# Mutational analysis of a minibinder against a Novosphingobium calcium-binding protein

The target is a calcium-binding protein from Novosphingobium sp.

Target sequence: MARIFLSEGETYGTIGPFSATDVIGTNGNETVYVAGNGNAIFDPSFNRGGDEIIIDGDAATFEGARSGSSFLVTGGIGAQIVIPVGAGGTTLTFDDGSFTLLFDGTNVLLGAQVITASPETLDDLESMPALSASFEGPPADTTPPVDSNVLNLG

Starting binder sequence: SLAERLRREFEDAFYSLLRENPGLSPFEVLDRVAFKAFDEASSEEEREIYSDIWREMDREVDRLEAQ

Modelled complex:
């Protein structure tokens, strides 16, 4: 078990699997890299907005769950990452996108995905693939939201 | 000790803010108290102590929100 103390504005990494690593940040903006099998526990200084945690792997290779007021990332090639959640937010960056982890007063959110106590694959981060639009009345030319990072301009 | 003093102060701030702000959830109260504690911390030792206290208080938040 290791503890590291970041300096203000530090970029640190990469945290691997060999020791559970407690990361203690500052009031500044820090960036921390975590391997796809990394074992990291972050402190609440990371939920004030401006901090970034970069996780090696595509988001959908991981599962996320809420545990207390924390977000637990598991999966990939063996990750175990604990991140405190707050109203200020934390940027989580995967190989295929960056998303905000925050508490909105009711829910823990990673991007568009509501995080529950049950581990679920992180595959709804960009948008909900289906709203209950069919409850609103007659059929329309409704297309489900795209599930990629590419925006359709028009 | 320093740890005992900081713990008492953290817990007092948490419960006072919770009681004075019925519109805030225990989660929101903890987030605000932790924000201030880390803002005021002047050393790595203090940041480490506040981290440990926050983890204990997080379990208390879980219990309060289950009620």
């Amino acid at each position: 078990m290791a503890r590291i103390f970041l300096s203000e504005g530090e970029t640190y990494g990469t945290i691997g699997p060999f020791s559970a690593t407690d990361v203690i940040g500052t009031n500044g903006n820090e960036t921390v890299y975590v391997a796809g099998n990394g074992n990291a526990i972050f402190d609440p200084s990371f939920n004030r907005g401006g901090d970034e945690i970069i996780i090696d792997g595509d988001a959908a290779t991981f599962e996320g769950a809420r545990s207390g007021s924390s977000f637990l990332v598991t999966g990939g090639i063996g990750a175990q990452i604990v991140i405190p959640v707050g109203a200020g937010g934390t940027t989580l960056t995967f190989d295929d996108g960056s998303f905000t982890l925050l508490f909105d007063g009711t829910n823990v959110l990673l991007g568009a995905q509501v995080i529950t106590a049950s581990p679920e694959t992180l595959d709804d981060l960009e948008s909900m693939p289906a709203l209950s639009a069919s409850f609103e009345g007659p059929p329309a030319d409704t297309t489900p939201p795209v599930d990629s990072n590419v925006l359709n301009l028009g | 000790s320093l740890a005992e003093r900081l713990r008492r102060e953290f817990e007092d701030a948490f419960y006072s803010l919770l009681r004075e702000n019925p519109g805030l959830s225990p989660f929101e109260v903890l987030d605000r108290v932790a924000f201030k504690a880390f803002d005021e911390a002047s050393s790595e030792e203090e940041r480490e102590i506040y981290s440990d206290i926050w983890r204990e208080m997080d379990r208390e938040v879980d219990r309060l929100e289950a009620q």

All structures and effects on binding are computed predictions, not measurements.

## Trial 1

The binder receives Asp31→Ser, Asp39→Glu and Trp54→Tyr. On the target, Asp31 contacts Gly86 and Ala87, Asp39 bonds to Asn27 and Arg48, and Trp54 rests against Pro44 and Pro84. Predicted affinity falls. The variant cannot be placed reliably, so the cause is unresolved.

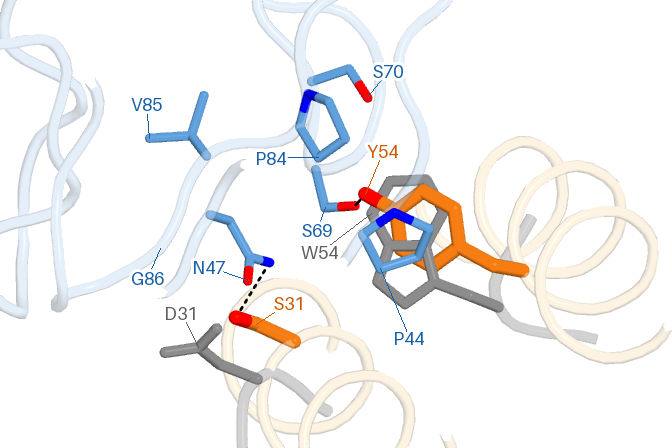
Trp54→Tyr and Asp31→Ser near target Pro44, Asn47 and Pro84, with old side chains gray, new ones orange and target residues blue. Throughout, dashed lines are the polar contacts of just the one model drawn; some don't hold up in repeat predictions, and the text doesn't count them.

## Trial 2

Glu44→Lys reverses the charge of a binder residue lying against target Phe5. Predicted binding is essentially unchanged, and the starting design is retained. Lysine keeps the contact, suggesting that the sign of the charge matters little here.

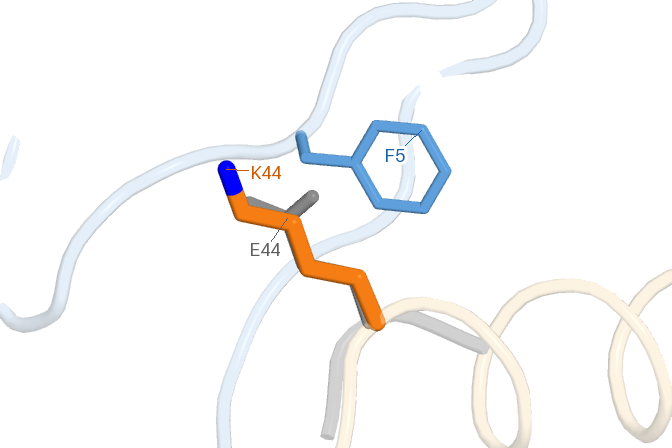
Glu44→Lys beside target Phe5.

## Trial 3

This trial combines Phe35→Gly, Trp54→Tyr, Arg55→His and Asp62→Lys. On the target, Phe35 meets Arg48, Trp54 covers Pro44 and Pro84, Arg55 pairs with Asp22 close to Arg3, and Asp62 grazes Gly68. Predicted affinity rises sharply, making this the best design so far.

Gly35 largely releases target Arg48, while Tyr54 keeps the proline contacts. His55 hydrogen-bonds to the target's Phe42 backbone, and Lys62 to its Ser67. Relief of repulsion between binder Arg55 and target Arg3 may contribute, but no mutation is isolated.

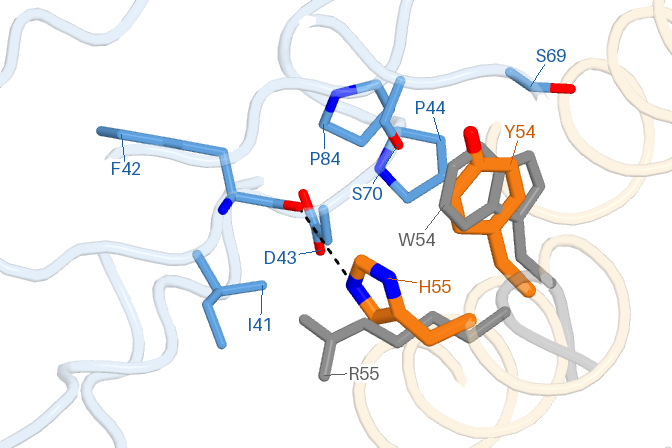
Trp54→Tyr and Arg55→His with target Phe42, Pro44 and Pro84.

## Trial 4

Asp58→Asn neutralizes a binder residue that touches target Gly68 and hydrogen-bonds to Ser69 and Ser70. The modelled interaction gets much weaker. No dependable pose emerges; the carboxylate may be needed in this setting, with lysine one helical turn away at binder position 62.

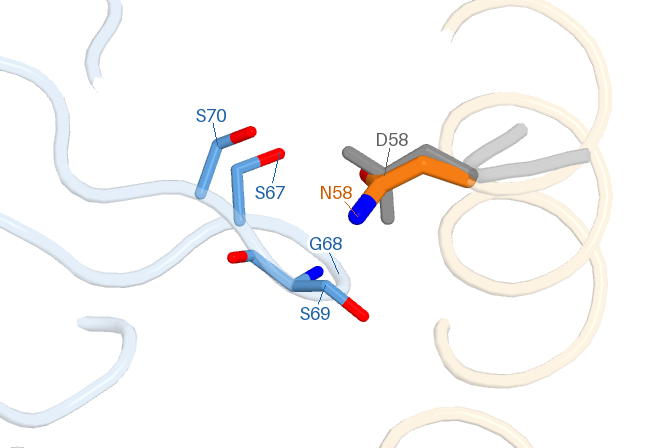
Asp58→Asn near target Ser69 and Ser70, with the variant laid onto the earlier pose.

## Trial 5

Phe27→Leu accompanies Ser51→Lys. Phe27 nestles among target Arg66, Gly68, Ser69, Val85, Phe103 and Val108, whereas Ser51 only skims target Ile24 and Asp43. Predicted binding is far weaker, and the pose is uncertain. Leucine may underfill the partly hydrophobic site, or lysine may crowd the interface.

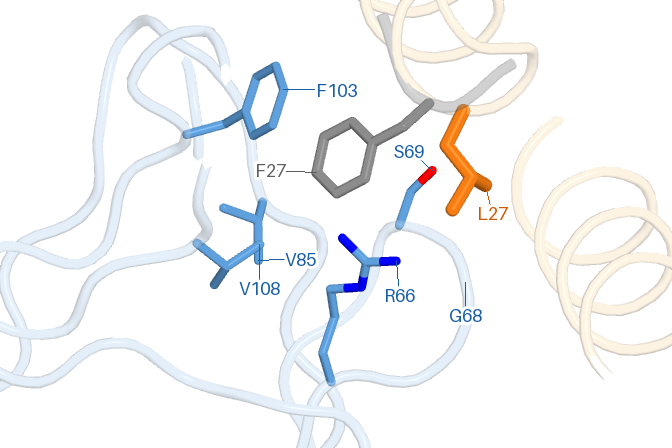
Phe27→Leu near target Val85 and Phe103, with the variant laid onto the earlier pose.

## Trial 6

The mutations are Phe38→Tyr, Tyr54→Phe, Asp58→Met and Glu65→Arg. On the target, Phe38 contacts Asn27, Asp43 and Pro44, Tyr54 the prolines, Asp58 Ser69 and Ser70, and Glu65 Arg66. The set is computed to be strongly unfavorable, with no reliable placement. Methionine cannot reproduce aspartate's hydrogen bonds, and Arg65 would face a like charge, so either could contribute.

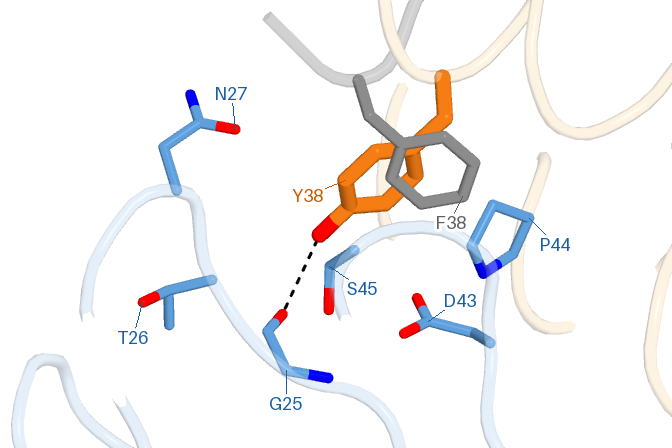
Phe38→Tyr near target Asn27, Asp43 and Pro44.

## Trial 7

Asp58→Asn is paired with Lys62→Asp. Asp58 bonds to target Ser69 and Ser70, and Lys62 contacts target Ser67 and Gly68. Predicted affinity rises, and both mutations are carried forward.

Asn58 retains hydrogen bonds to the target's Ser69 backbone and Ser70, while Asp62 bonds to its Gly68 backbone. Elsewhere, binder Asp31 shifts to target Asn47. This variant differs from that of trial 4 only at position 62, so asparagine apparently depends on its neighbor, perhaps because this loop prefers one acidic residue across the pair.

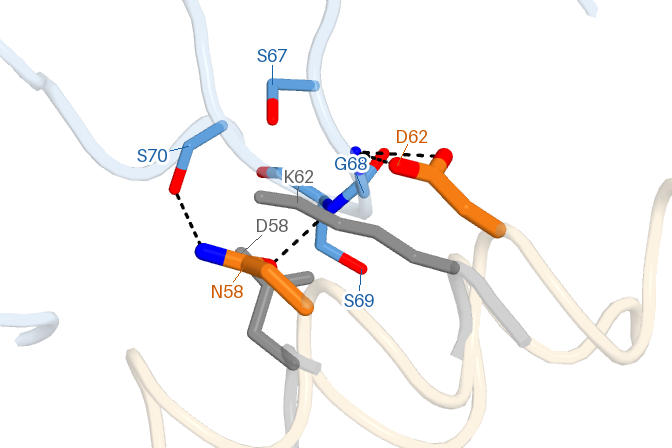
Asp58→Asn and Lys62→Asp along target Ser67 to Ser70.

## Trial 8

The binder acquires Phe27→Ile, Asp31→His, Gly35→Tyr and Phe38→Leu. On the target, Phe27 occupies the Val85/Phe103 site, Asp31 bonds to Asn47, and Phe38 touches Asp43 and Pro44; Gly35 has no stable partner. The variant scores far below the best design so far in predicted binding. Its pose is unresolved, leaving loss of the Phe27 ring and added bulk at 31 and 35 as candidate explanations.

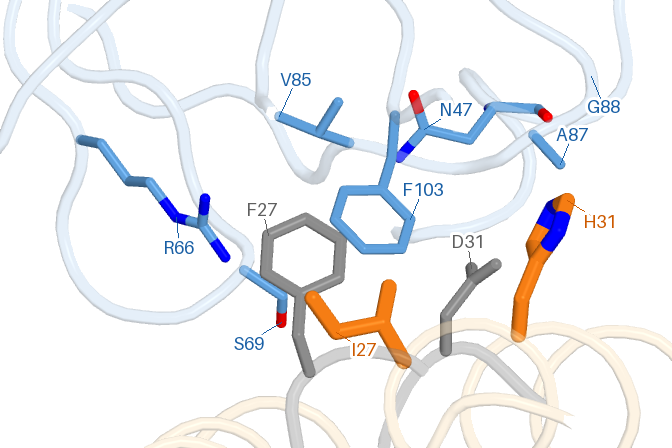
Phe27→Ile and Asp31→His near target Asn47, Val85 and Phe103.

## Trial 9

Leu30→Val, Ala34→Gly, Tyr54→Leu and His55→Asp are introduced together. On the target, Leu30 touches Ser69, Ala34 touches Pro44, Tyr54 spans the prolines and bonds to Ser69 and Ser70, and His55 contacts Ile41 and Phe42. Predicted affinity falls steeply, and no convincing complex is obtained. All four side chains shrink, which plausibly erodes packing, and leucine lacks tyrosine's hydroxyl.

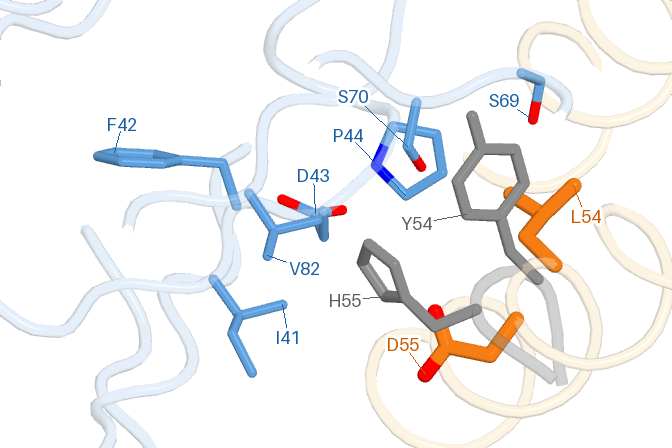
Tyr54→Leu and His55→Asp near target Phe42, Pro44 and Ser70.

## Trial 10

Asp31→Ser alone replaces a binder residue hydrogen-bonded to target Asn47. The modelled interaction gets weaker. Serine keeps that bond and adds one to the target's Val85 backbone, but binder Phe27 loses its backbone bond to target Ser69 and Tyr54 its packing there. With other bonds also forming, the contacts offer no clear explanation.

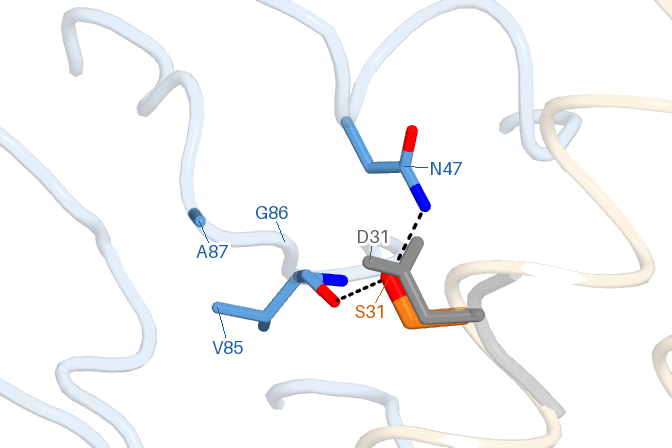
Asp31→Ser near target Asn47 and Val85.

## Trial 11

Pro26→Leu and Glu28→Gln alter binder residues that brush target Ser69 and lie against target Phe103, respectively. Predicted binding is much weaker. Gln28 touches target Phe103 and Gly105, but Leu26 finds no lasting partner. Binder Phe27 loses contact with target Val85, and Leu30 with target Ser69, suggesting that this end of the helix becomes less well seated.

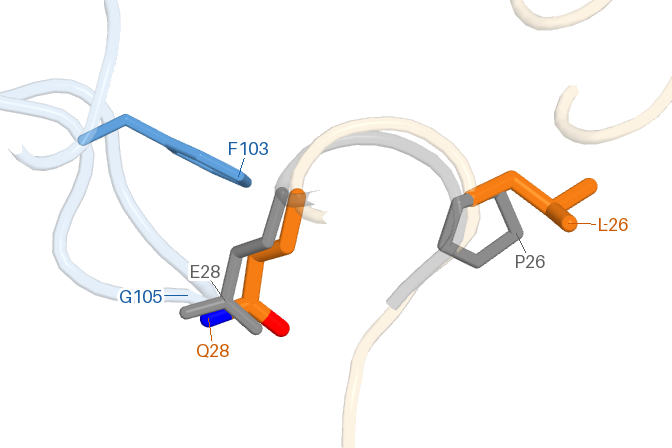
Glu28→Gln and Pro26→Leu with target Phe103 and Gly105, the old binder laid onto the new pose.

## Trial 12

Asp31→Ser is combined with Phe38→Ala. Asp31 bonds to target Asn47, and Phe38 lies against target Asp43 and Pro44. The pair is computed to be favorable and gives the best design so far.

Ser31 bonds to target Asn47 and the Val85 backbone, and Ala38 fits against target Pro44 and Ser45. Binder Asp39 trades its salt bridge with target Arg48 for a backbone bond to Asn27. Only Ala38 distinguishes this variant from that of trial 10, so it helps in the presence of Ser31, possibly by letting the helix settle closer.

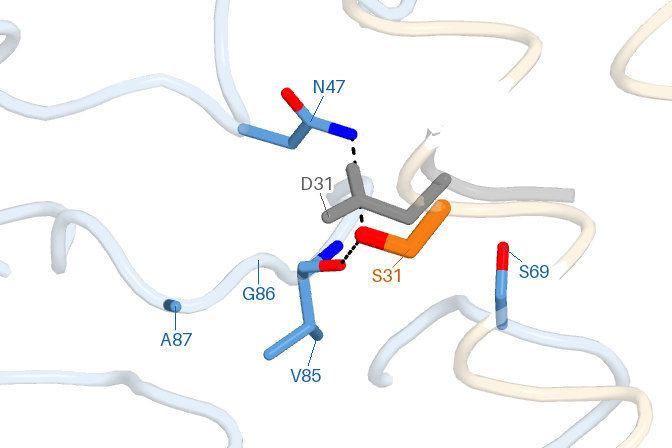
Asp31→Ser with target Asn47, Ser69 and Val85.

## Trial 13

Glu28→Arg and Leu30→Tyr enlarge binder residues touching target Phe103 and Ser69, respectively. Predicted affinity drops markedly. The pose is unreliable, but added bulk or the charge reversal could disturb the seating of nearby binder Phe27.

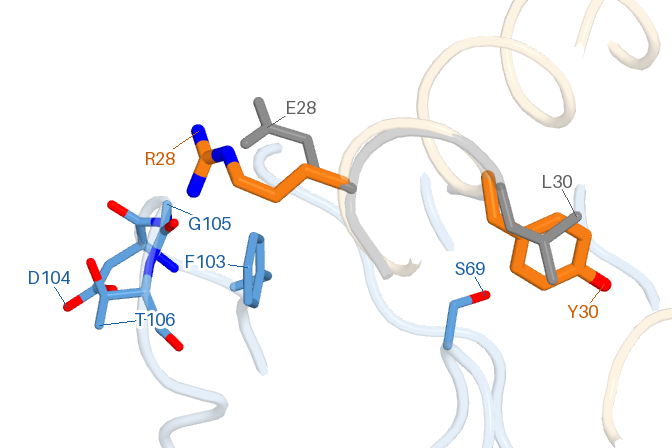
Glu28→Arg and Leu30→Tyr near target Ser69 and Phe103, with the variant laid onto the earlier pose.

## Trial 14

Glu44→His changes the binder residue resting on target Phe5. The modelled interaction gets stronger, and histidine is kept. The contact persists, and an aromatic ring may suit phenylalanine better than a flexible, charged chain does. This would fit the neutral result for lysine in trial 2.

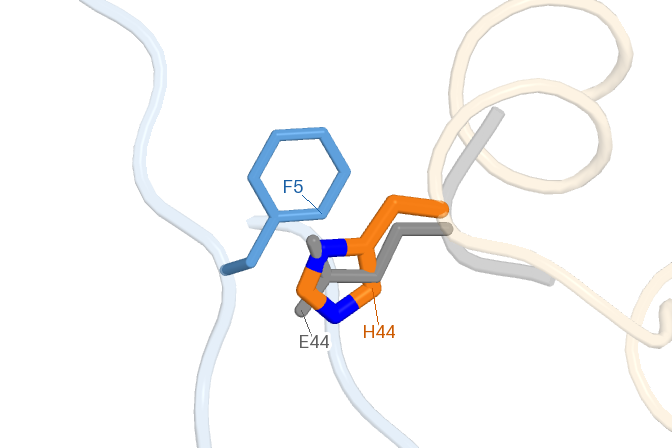
Glu44→His beside target Phe5.

## Trial 15

The mutations are Glu28→Asp, Asp39→Glu and Ile53→Val. Glu28 touches target Phe103, the Asp39 backbone bonds to target Asn27, and Ile53 makes no persistent target contact. Predicted binding is stronger, and all three are carried forward. Each position keeps its previous contacts, which therefore do not explain the gain.

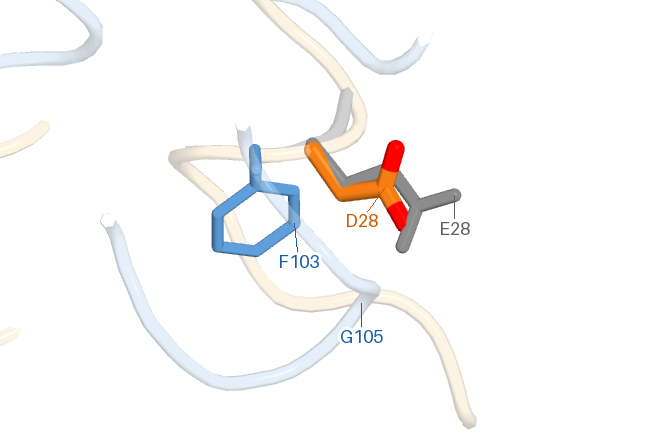
Glu28→Asp near target Phe103 and Gly105.

## Trial 16

Ala34→Tyr accompanies Tyr54→His. Both original residues touch target Pro44, and Tyr54 also reaches target Pro84, Ser69 and Ser70. Predicted affinity falls substantially, with no trustworthy pose. Tyrosine may be too large at 34, and histidine too short to link the prolines and serines.

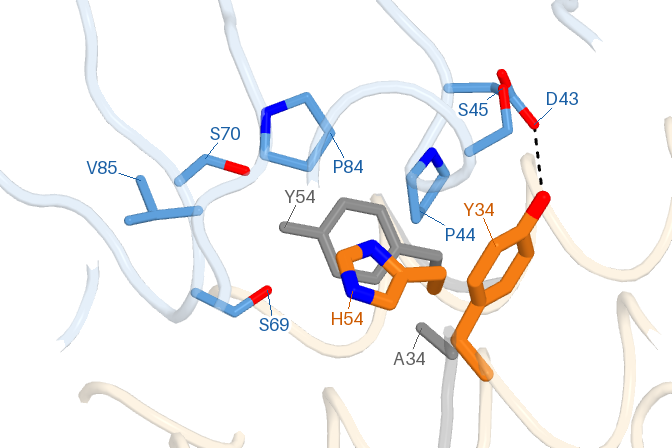
Tyr54→His and Ala34→Tyr near target Pro44, Ser69 and Pro84.

## Trial 17

This trial applies Phe27→Met, Ser31→Thr and Glu39→Tyr. On the target, Phe27 fills the Val85/Phe103 site, Ser31 bonds to Asn47 and Val85, and the Glu39 backbone bonds to Asn27. The combination is computed to be highly unfavorable, and placement is uncertain. As in trials 5 and 8, loss of the Phe27 ring is a plausible but unisolated cause.

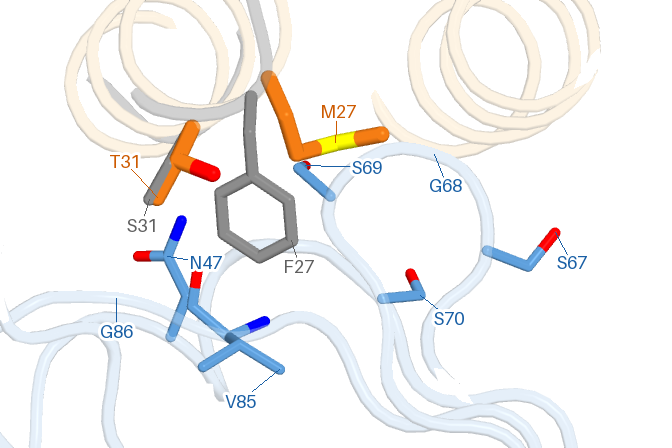
Phe27→Met and Ser31→Thr near target Asn47, Ser69 and Val85, with the variant laid onto the earlier pose.

## Trial 18

Tyr54→Trp and Asn58→Asp restore two starting residues. Tyr54 covers the target prolines, Asn58 touches target Gly68, and both bond to target Ser69 and Ser70. The modelled interaction gets far weaker.

Asp58 maintains the serine bonds. Trp54 keeps the proline contacts but loses the bonds to target Ser70 and the Ser69 backbone, and binder His55 releases target Phe42. The larger ring may displace the helix, or Asp58 may sit poorly beside binder Asp62.

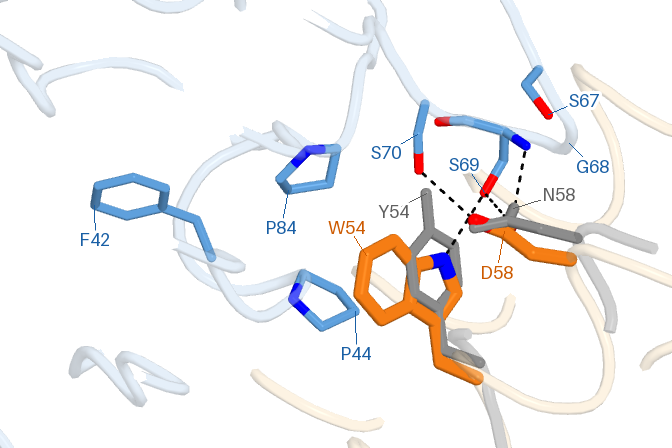
Tyr54→Trp and Asn58→Asp with target Pro44, Ser69, Ser70 and Pro84.

## Trial 19

Leu30→Ala, Ser31→Ala and Asp52→Pro are made together. On the target, Leu30 contacts Ser69, Ser31 bonds to Asn47 and Val85, and Asp52 forms a salt bridge with Arg3 near Asp22. Predicted binding is much weaker. Ala30 scarcely reaches its partner, Ala31 retains only a backbone bond to target Asn47, and the salt bridge disappears. These losses probably contribute, and proline may also distort the helix.

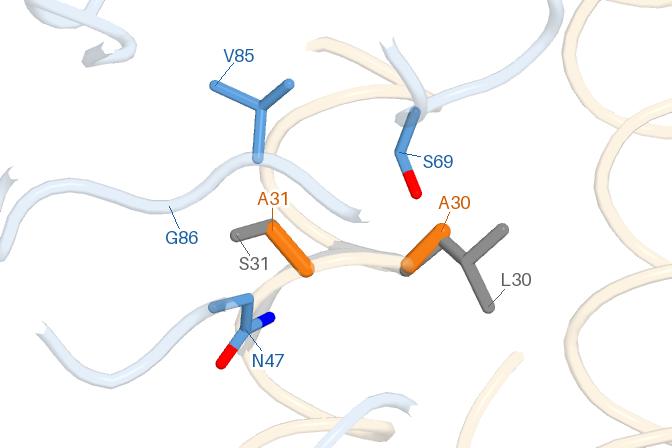
Ser31→Ala and Leu30→Ala near target Asn47, Ser69 and Val85, with the old binder laid onto the new pose.

## Final design and target preferences

The best design overall comes from trial 15 and incorporates the changes from trials 3, 7, 12 and 14. Its interface is modelled with confidence, and its predicted binding is far stronger than that of the starting design.

Final binder sequence: SLAERLRREFEDAFYSLLRENPGLSPFDVLSRVAGKAAEEASSHEEREIYSDVYHEMNREVDRLEAQ

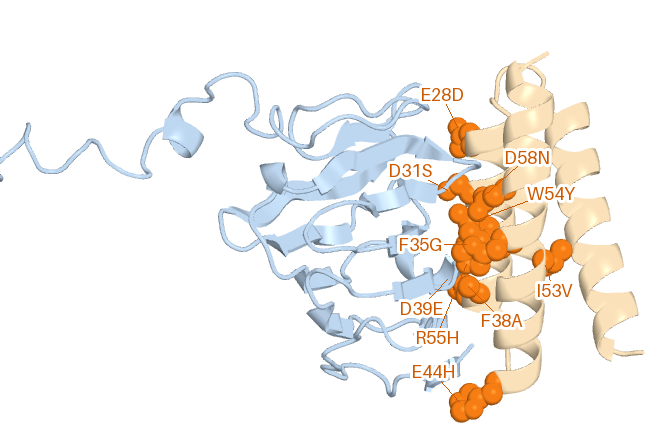
The final complex, with the target pale blue, the binder pale orange and side chains differing from the start as orange spheres.

The predictions favor an aromatic Phe27 against target Val85, Phe103 and Val108, with Leu30 covering target Ser69. Further along that binder helix they favor small residues: Ser31 bonding to target Asn47 and Val85, in combination with Ala38, and Ala34 beside target Pro44.

On the other contacting helix, they favor Tyr54, whose ring covers the target prolines while its hydroxyl reaches Ser69 and Ser70. Binder Asn58 and Asp62 together supply short polar groups for the target's Ser67–Ser70 segment. His55 bonds to the target's Phe42 backbone, His44 offers a ring to target Phe5, and binder Glu48 and Asp52 complement target Arg3.

The predictions argue against replacing Phe27 with an aliphatic residue, exchanging Tyr54, adding bulk at binder positions 30 or 34, or placing proline at 52, although these warnings come from combined mutations. They also disfavor Asn58 alongside Lys62 and Ser31 alongside Phe38, so these positions are best chosen in pairs.